Biochemist: The target is the late competence development protein ComFB from Marinobacter.

Target sequence: MVKGKRHNHWRHKVMSFRDAIDNFYERLVLDAIQATRVEGDTADFLTDVMCVALNRLPSRYYRHSIDMMFYLADEELKDMKEKSLAAVKAARDFVREHQRE

Starting binder sequence: PSRAERIRTHRREVRELIARADRLIEKYRNSDPDEAAYARRVRDKLRQLLRNPHNDATIDSFEHFRPDILRYIRDAEAAQ

The two are predicted to dock like this:
Amino acid sequence: MVKGKRHNHWRHKVMSFRDAIDNFYERLVLDAIQATRVEGDTADFLTDVMCVALNRLPSRYYRHSIDMMFYLADEELKDMKEKSLAAVKAARDFVREHQRE
Amino acid sequence: PSRAERIRTHRREVRELIARADRLIEKYRNSDPDEAAYARRVRDKLRQLLRNPHNDATIDSFEHFRPDILRYIRDAEAAQ
Repeated sequence: MVKGKRHNHWRHKVMSFRDAIDNFYERLVLDAIQATRVEGDTADFLTDVMCVALNRLPSRYYRHSIDMMFYLADEELKDMKEKSLAAVKAARDFVREHQRE
Repeated sequence: PSRAERIRTHRREVRELIARADRLIEKYRNSDPDEAAYARRVRDKLRQLLRNPHNDATIDSFEHFRPDILRYIRDAEAAQ
């Protein structure tokens, strides 16, 4: 409902301020996972890969994605993408070696 | 495409986005000043992109955020 904000549920939404921020590395890791996806990748496997990759990366929190455009130098974005791809590749190897079949 | 064509396409798209952001500023100026202020920040950043020298790095950075800019503008245009 477009007008859902007019119901008492908006007190709930305001109190859910942690939903108002995201970690930019989650977006970069998802991009890297998609870029390295192969036939046979299951949702469970990729979820484990995402967890492992994110735990090996720092956090970078933001409220609106375009704010990152204001704050990131072009070289910084390139570096974050490279680190995310490397973390995903390492995470895929780690999860595969420890995955129960 | 050539670098010159890449620059022309980039500049054309950025000018179009600036025009849309200008309309958002007017849409919200009286009804939601915080939203109008955010639209102004987006518009000002887009104007800065037109003023700066164009190179592959600046265009690549814009293209990374292009989907987010479009989503913001479309959502703000649709909101009541």

All structures and binding changes discussed here are computed predictions, not measurements.

What does Y38F/I69V do to the binder?

Structural biologist: These positions lie in helices 2 and 3, with unknown contacts because the starting binder cannot be placed reliably on the target. Computed binding stays about level. The mutant's placement is also uncertain, so the start remains the baseline.

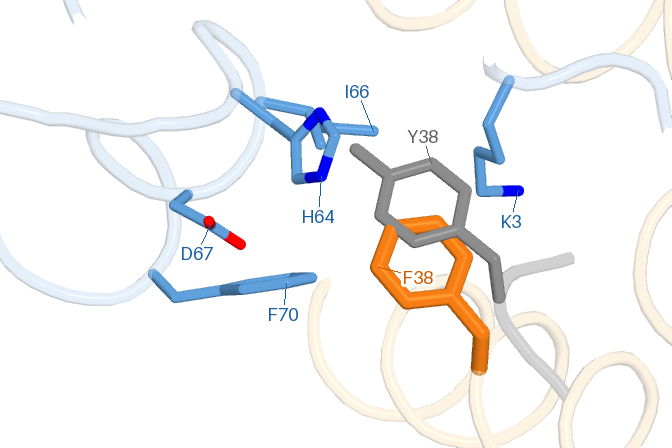
Binder Y38F, with the old side chain in gray, the new in orange, and target residues including I66, D67 and F70 in blue. Here and below, any dashes link polar atoms that lie close in one sampled model; the text follows the consensus of the predictions, so the two can differ.

Biochemist: And V42A/D68I?

Structural biologist: This trims a helix 2 side chain and removes a helix 3 charge, neither with a known partner. The modelled interaction gets weaker. No dependable arrangement emerges to explain why, and the pair is dropped.

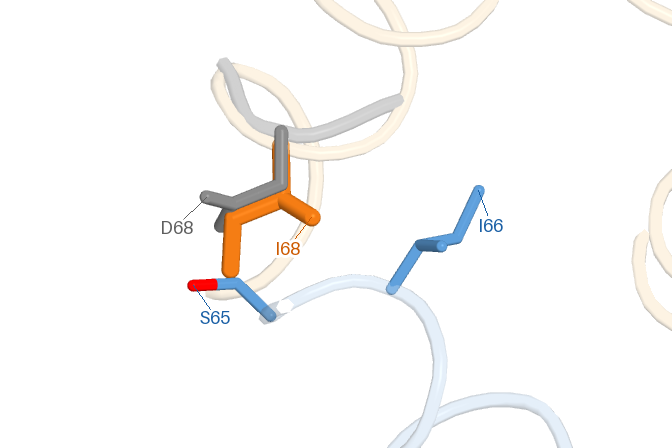
Binder D68I near target S65 and I66, with the old binder superimposed on the new pose.

Biochemist: What about Q48R/F65W?

Structural biologist: Helix 2 gains a positive charge and helix 3 a larger ring, at sites whose contacts are undefined. The mutant roughly matches the baseline in silico, still lacks a convincing binding mode, and is not kept.

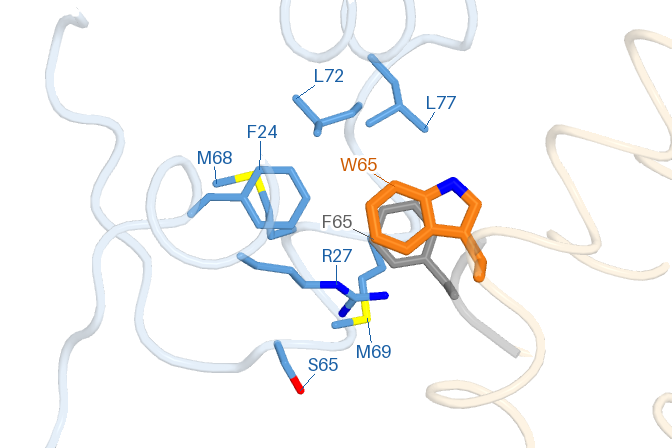
Binder F65W with target F24, M68, M69 and L72.

Biochemist: How does H64N/R71T fare?

Structural biologist: Both helix 3 residues, whose partners cannot be assigned, become smaller and neutral. Predicted stability hardly changes. The docking remains unresolved, and the baseline stands.

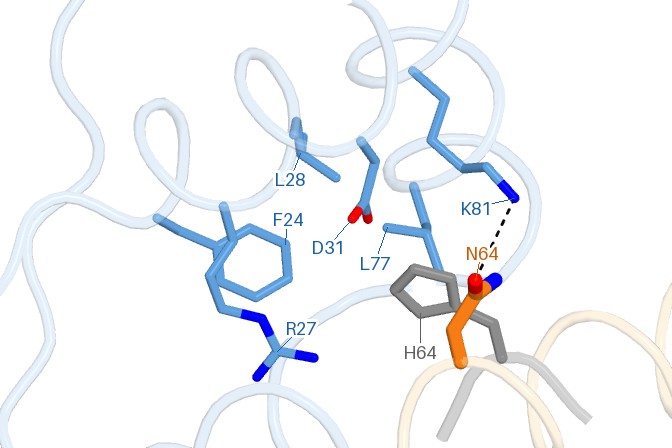
Binder H64N with target F24, R27, L77 and K81.

Biochemist: What happens with K45Y/T58I?

Structural biologist: These add hydrophobic surface to helices 2 and 3, again with no established contacts to replace. Computed binding is much the same. The added surface does not settle the binder into place, and neither mutation stays.

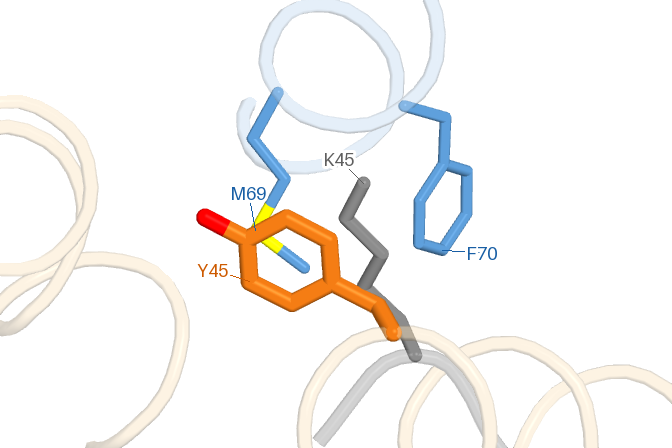
Binder K45Y beside target M69 and F70.

Biochemist: And L49K/P53S/F65W?

Structural biologist: The old residues sit in helix 2, the following loop and helix 3, without defined partners. Computed binding goes up sharply, making this the baseline.

The binder now has a credible pose. Its K49 lies against target M69 and forms a salt bridge with D74, while its W65 nestles among target F24, M68, M69 and L72. Binder S53 makes no lasting contact. Tryptophan's broad ring probably suits that hydrophobic patch, and lysine offers both a nonpolar stem and a complementary charge. Yet F65W brings no gain alongside Q48R, so the credit belongs to the combination.

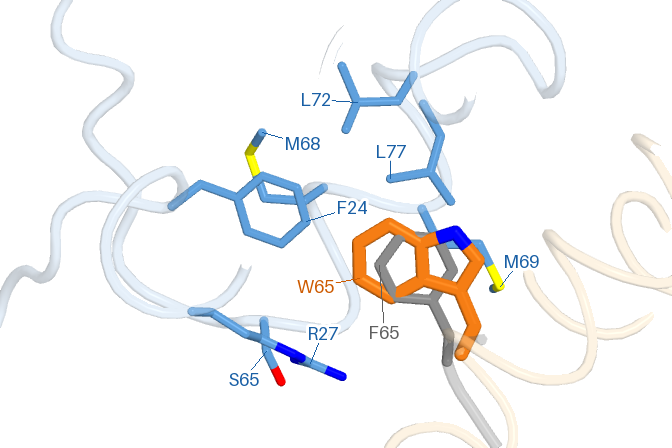
Binder F65W among target F24, M68, M69, L72 and L77.

Biochemist: What does H64F/R71D do?

Structural biologist: In helix 3, binder H64 rests against target F24, R27, L77 and K81, with a backbone hydrogen bond to R27, while binder R71 grazes target S65. The pair is predicted to stabilize the complex greatly, and both are carried forward.

Binder F64 keeps the hydrogen bond and exchanges target K81 for L28, suggesting that a nonpolar ring fits these largely hydrophobic surroundings better. Binder D71 has no regular partner, and W65 loses target L72. The two mutations' contributions cannot be separated.

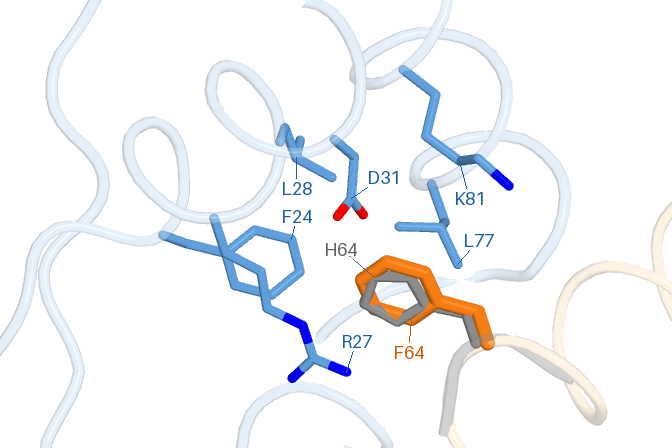
Binder H64F with target F24, R27, L28, L77 and K81.

Biochemist: How about R41V/F64I/D68M?

Structural biologist: Binder R41, in helix 2, leans on target F70, and binder F64 occupies the patch just described. Binder D68 makes a salt bridge with target R27 and a hydrogen bond to S65. This mutant badly underperforms in silico and is discarded. It has no trustworthy pose, plausibly because aromatic packing and charge pairing are removed together.

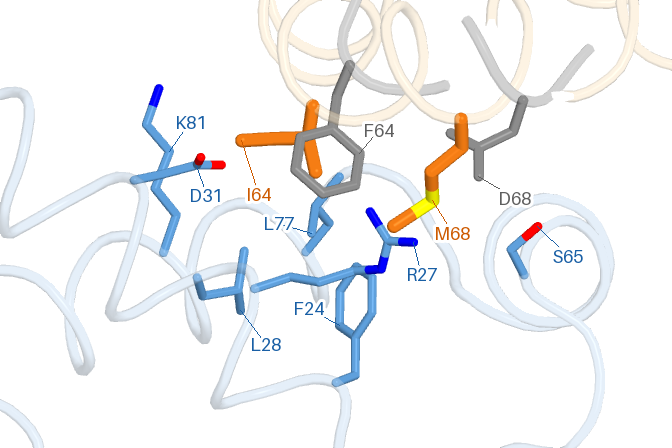
Binder F64I/D68M with target F24, R27, L28 and S65.

Biochemist: And K45R/Y72D?

Structural biologist: Binder K45 lies across target M69 and F70, and binder Y72, in helix 3, covers target I66. Computed binding goes down steeply, so the baseline holds.

Binder R45 keeps target F70, adding a salt bridge with D74 and a hydrogen bond to the L72 backbone. However, binder D72 only brushes target M69. Hydrogen bonds from binder Y38 and F64 to target D67 and R27, respectively, disappear, as does binder V42's contact with target F70. These losses apparently outweigh the new polar contacts.

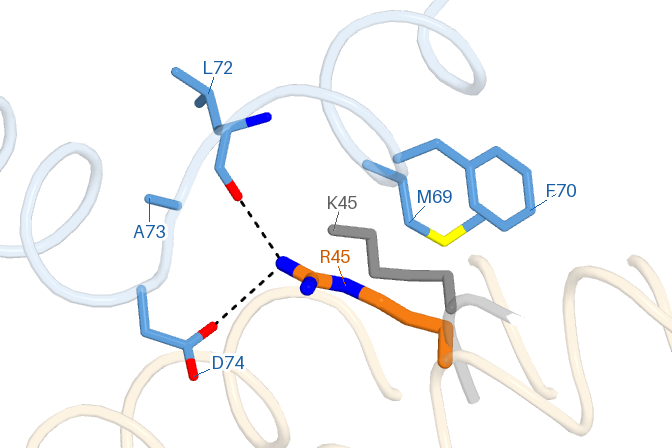
Binder K45R with target M69, F70, L72 and D74.

Biochemist: What comes of R41N/A57E/W65E?

Structural biologist: Binder R41 contacts target F70, and binder A57, in helix 3, just reaches target D74. Binder W65 sits among target F24, M68, M69 and L77. The modelled interaction gets far weaker, and the mutant is set aside. Its placement is uncertain, but a carboxylate would probably be costly in tryptophan's hydrophobic site, and binder E57 might repel target D74.

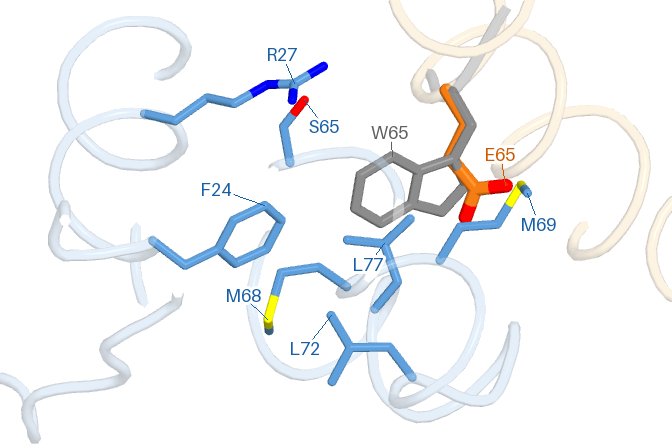
Binder W65E, overlaid on the baseline pose, with target F24, M68, M69 and L77.

Biochemist: What about R23E/N55S/F64Q?

Structural biologist: Binder R23, in helix 1, has no consistent partner, and loop residue N55 skims target E75. Binder F64 meets target F24, R27, L28 and L77. These mutations are predicted to destabilize the complex severely and are not retained.

Binder E23 and S55 make no steady contacts. Binder Q64 keeps target L77 and the backbone bond to R27, and adds a hydrogen bond to K81, but gives up packing against F24, R27 and L28. That loss likely dominates, even though binder W65 and D68 pick up target L72 and I66, respectively.

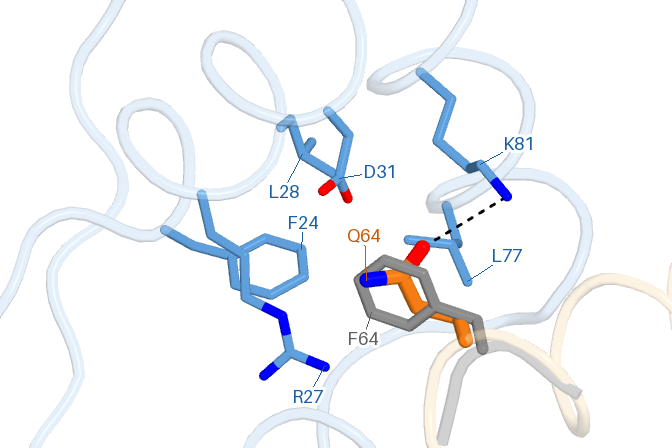
Binder F64Q with target F24, R27, L28, L77 and K81.

Biochemist: And K49N/W65I/I69D?

Structural biologist: All three binder residues touch target M69, with K49 also pairing with target D74 and W65 spanning the wider hydrophobic patch. Computed binding falls a long way, leaving the baseline unchanged. No reliable pose remains. Losing the salt bridge, shrinking the tryptophan and placing a charge beside methionine could each contribute.

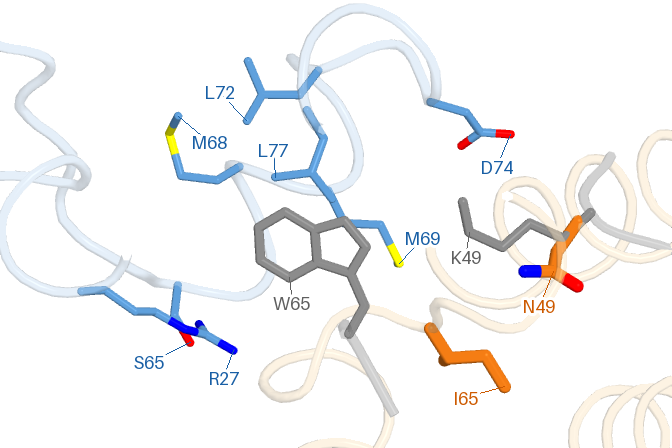
Binder W65I/K49N, overlaid on the baseline pose, with target M68, M69 and D74.

Biochemist: How does V42F/D68P compare?

Structural biologist: Binder V42 touches target F70, while binder D68 links target R27 and S65. The mutant underperforms by a wide margin in silico and is dropped.

Binder F42 reaches target I66, M69 and F70, but binder Y38 and Y72 both lose I66. Binder P68 merely grazes target S65 and I66, and binder F64 loses its backbone bond to target R27. Proline removes the salt bridge and may distort helix 3, while the added ring may crowd its neighbours.

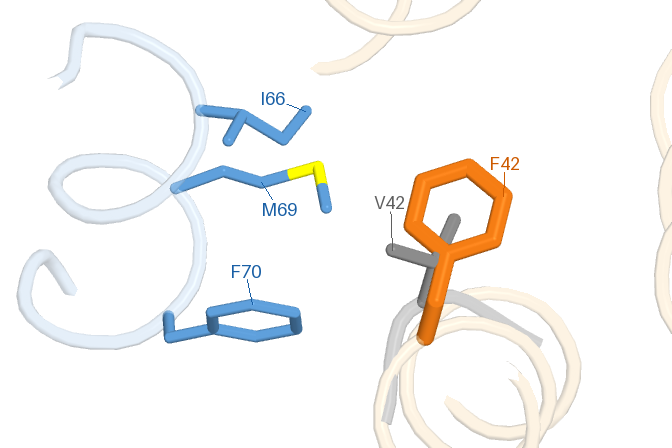
Binder V42F with target I66, M69 and F70.

Biochemist: What does K49F/D68Y give?

Structural biologist: Binder K49 and D68 form the salt bridges to target D74 and R27, respectively. The modelled interaction weakens greatly, so neither mutation is kept.

Binder F49 still meets target M69, binder Y68 lies against target F24 and R27, and binder W65 gains target L72. But both bridges vanish, binder T58 and S61 let go of target D74, and binder V42 loses target F70. Aromatic packing seems a poor substitute for charge pairing here.

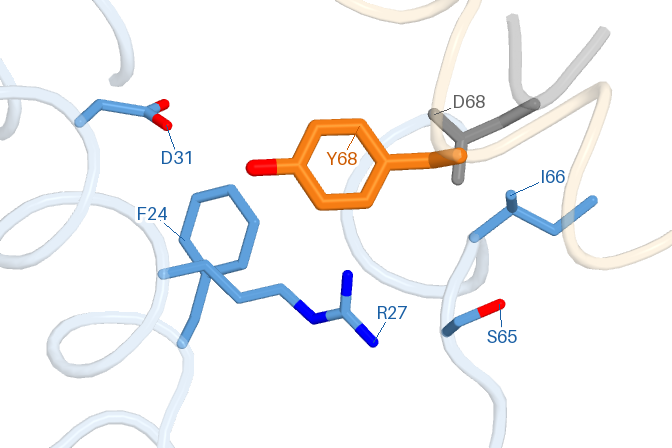
Binder D68Y with target F24, R27 and S65.

Biochemist: And V14T/E63Q?

Structural biologist: Neither binder V14 in helix 1 nor E63 in helix 3 consistently touches the target. The mutant outperforms the baseline in silico and replaces it. The new residues make no steady contacts either, so the interface does not explain the gain.

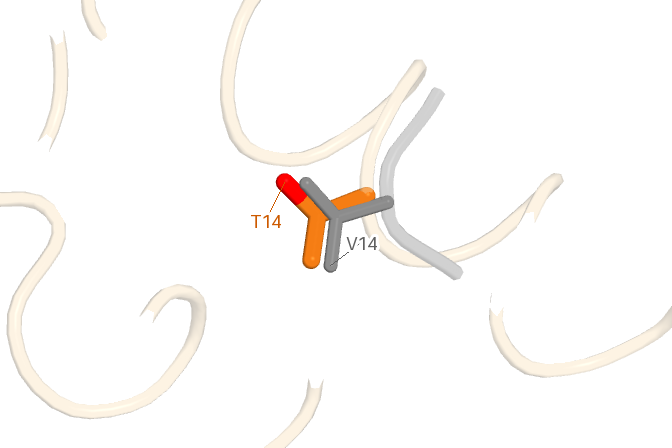
Binder V14T, with no target residue near enough to draw.

Biochemist: What about D22E/D34A?

Structural biologist: These binder aspartates, in helices 1 and 2, have no stable target partners. Computed binding barely moves, and the baseline stays. Their replacements also leave the target alone, which probably accounts for the tolerance.

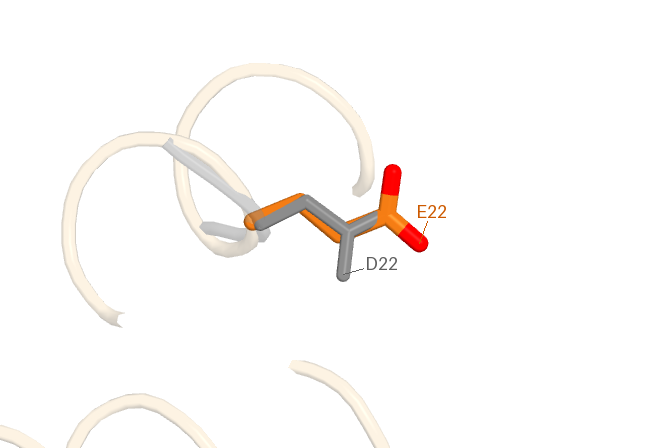
Binder D22E, with no target residue within drawing range.

Biochemist: How does D71A/R74E do?

Structural biologist: Binder D71 and R74 lie in helix 3 without persistent target contacts. The modelled interaction is essentially unchanged, and the pair is not adopted. Neither new residue engages the target, hinting that aspartate itself is unnecessary at binder position 71.

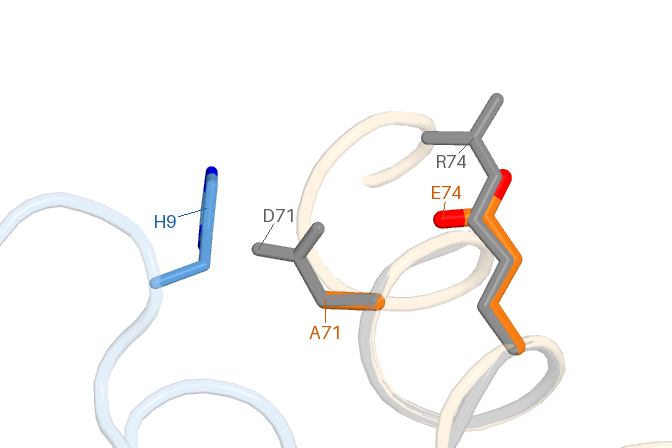
Binder D71A/R74E with target H9, the old binder superimposed on the new pose.

Biochemist: And N55D/F64H?

Structural biologist: Binder N55 lightly touches target E75, and binder F64 packs against target F24, R27, L28 and L77. The prediction is a strongly destabilized complex, so the baseline is retained.

Binder D55 brings negative charge close to target D74 and E75. Binder H64 keeps target L77 and the backbone bond to R27, but trades its other packing for packing and a hydrogen bond with K81. Binder W65 regains target L72. Repulsion and reduced hydrophobic coverage are both plausible causes.

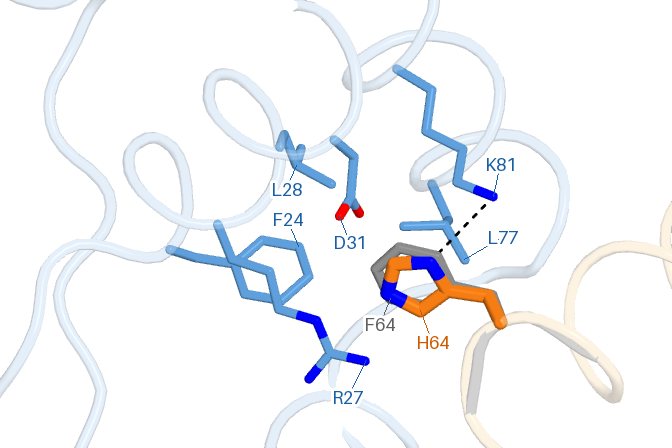
Binder F64H with target F24, R27, L28, L77 and K81, the old binder superimposed on the new pose.

Biochemist: What happens with K45G/A57P/I69L?

Structural biologist: Binder K45 rests on target M69 and F70, binder A57 on target D74, and binder I69 on target M69. Computed binding goes down markedly, and the mutant is rejected.

Binder G45 scarcely reaches target F70, binder P57 makes a backbone-to-backbone hydrogen bond with target D74, and binder L69 keeps target M69. The pose shifts: binder Y38 leaves target D67 and F70 for H64, while binder R41 leaves target F70 for I66 and a salt bridge with D67. Losing lysine's stem may loosen the hold on F70, and glycine and proline may disturb the helices.

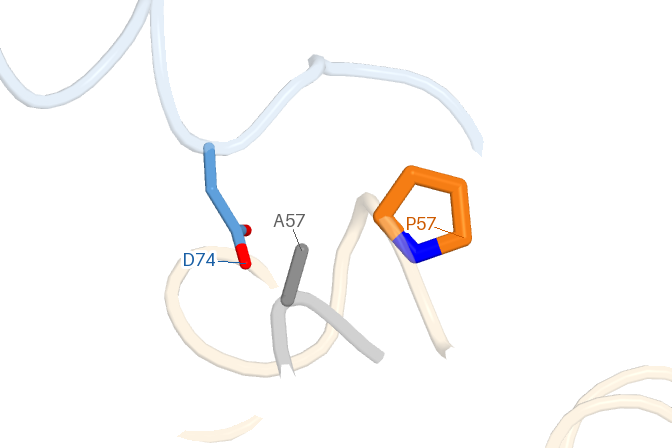
Binder A57P with target D74, the old binder superimposed on the new pose.

Biochemist: Which design comes out best overall?

Structural biologist: The one carrying V14T/L49K/P53S/E63Q/H64F/F65W/R71D, with a confidently modelled interface and far stronger predicted binding than the start.

Final binder sequence: PSRAERIRTHRRETRELIARADRLIEKYRNSDPDEAAYARRVRDKLRQKLRNSHNDATIDSFQFWRPDILDYIRDAEAAQ

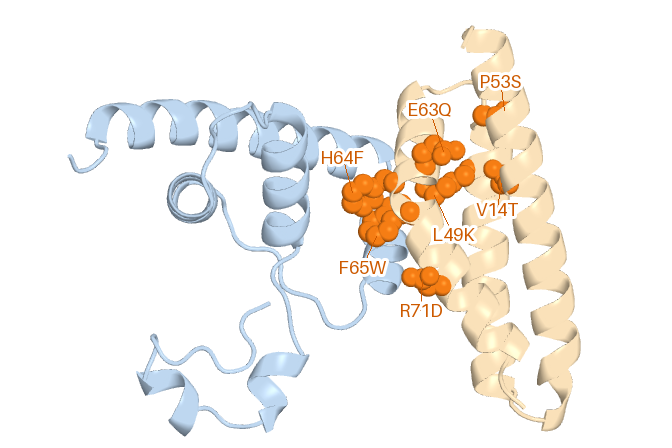
The whole final complex, with the target pale blue, the binder pale orange and side chains that differ from the start as orange spheres.

Biochemist: So what does this target want from a binder?

Structural biologist: The predictions favor aromatic residues on helix 3: binder F64 against target F24, R27, L28 and L77, and binder W65 against target F24, M68, M69 and L77. Complementary charges flank them, with binder D68 pairing with target R27 and binder K49 with target D74. Small binder residues A57, T58 and S61 also surround that aspartate, the latter two forming hydrogen bonds.

Target I66, M69 and F70 are covered by the rings of binder Y38 and Y72, the aliphatic V42 and I69, and the long stems of R41 and K45. Binder Y38 also hydrogen-bonds to target D67.

Because the mutations come in groups, individual roles remain inferences. Still, the predictions argue against smaller or polar residues at binder 64 and 65, replacing the charges at 49 and 68, acids at 55, 57, 69 or 72, and glycine or proline in the contacting helices.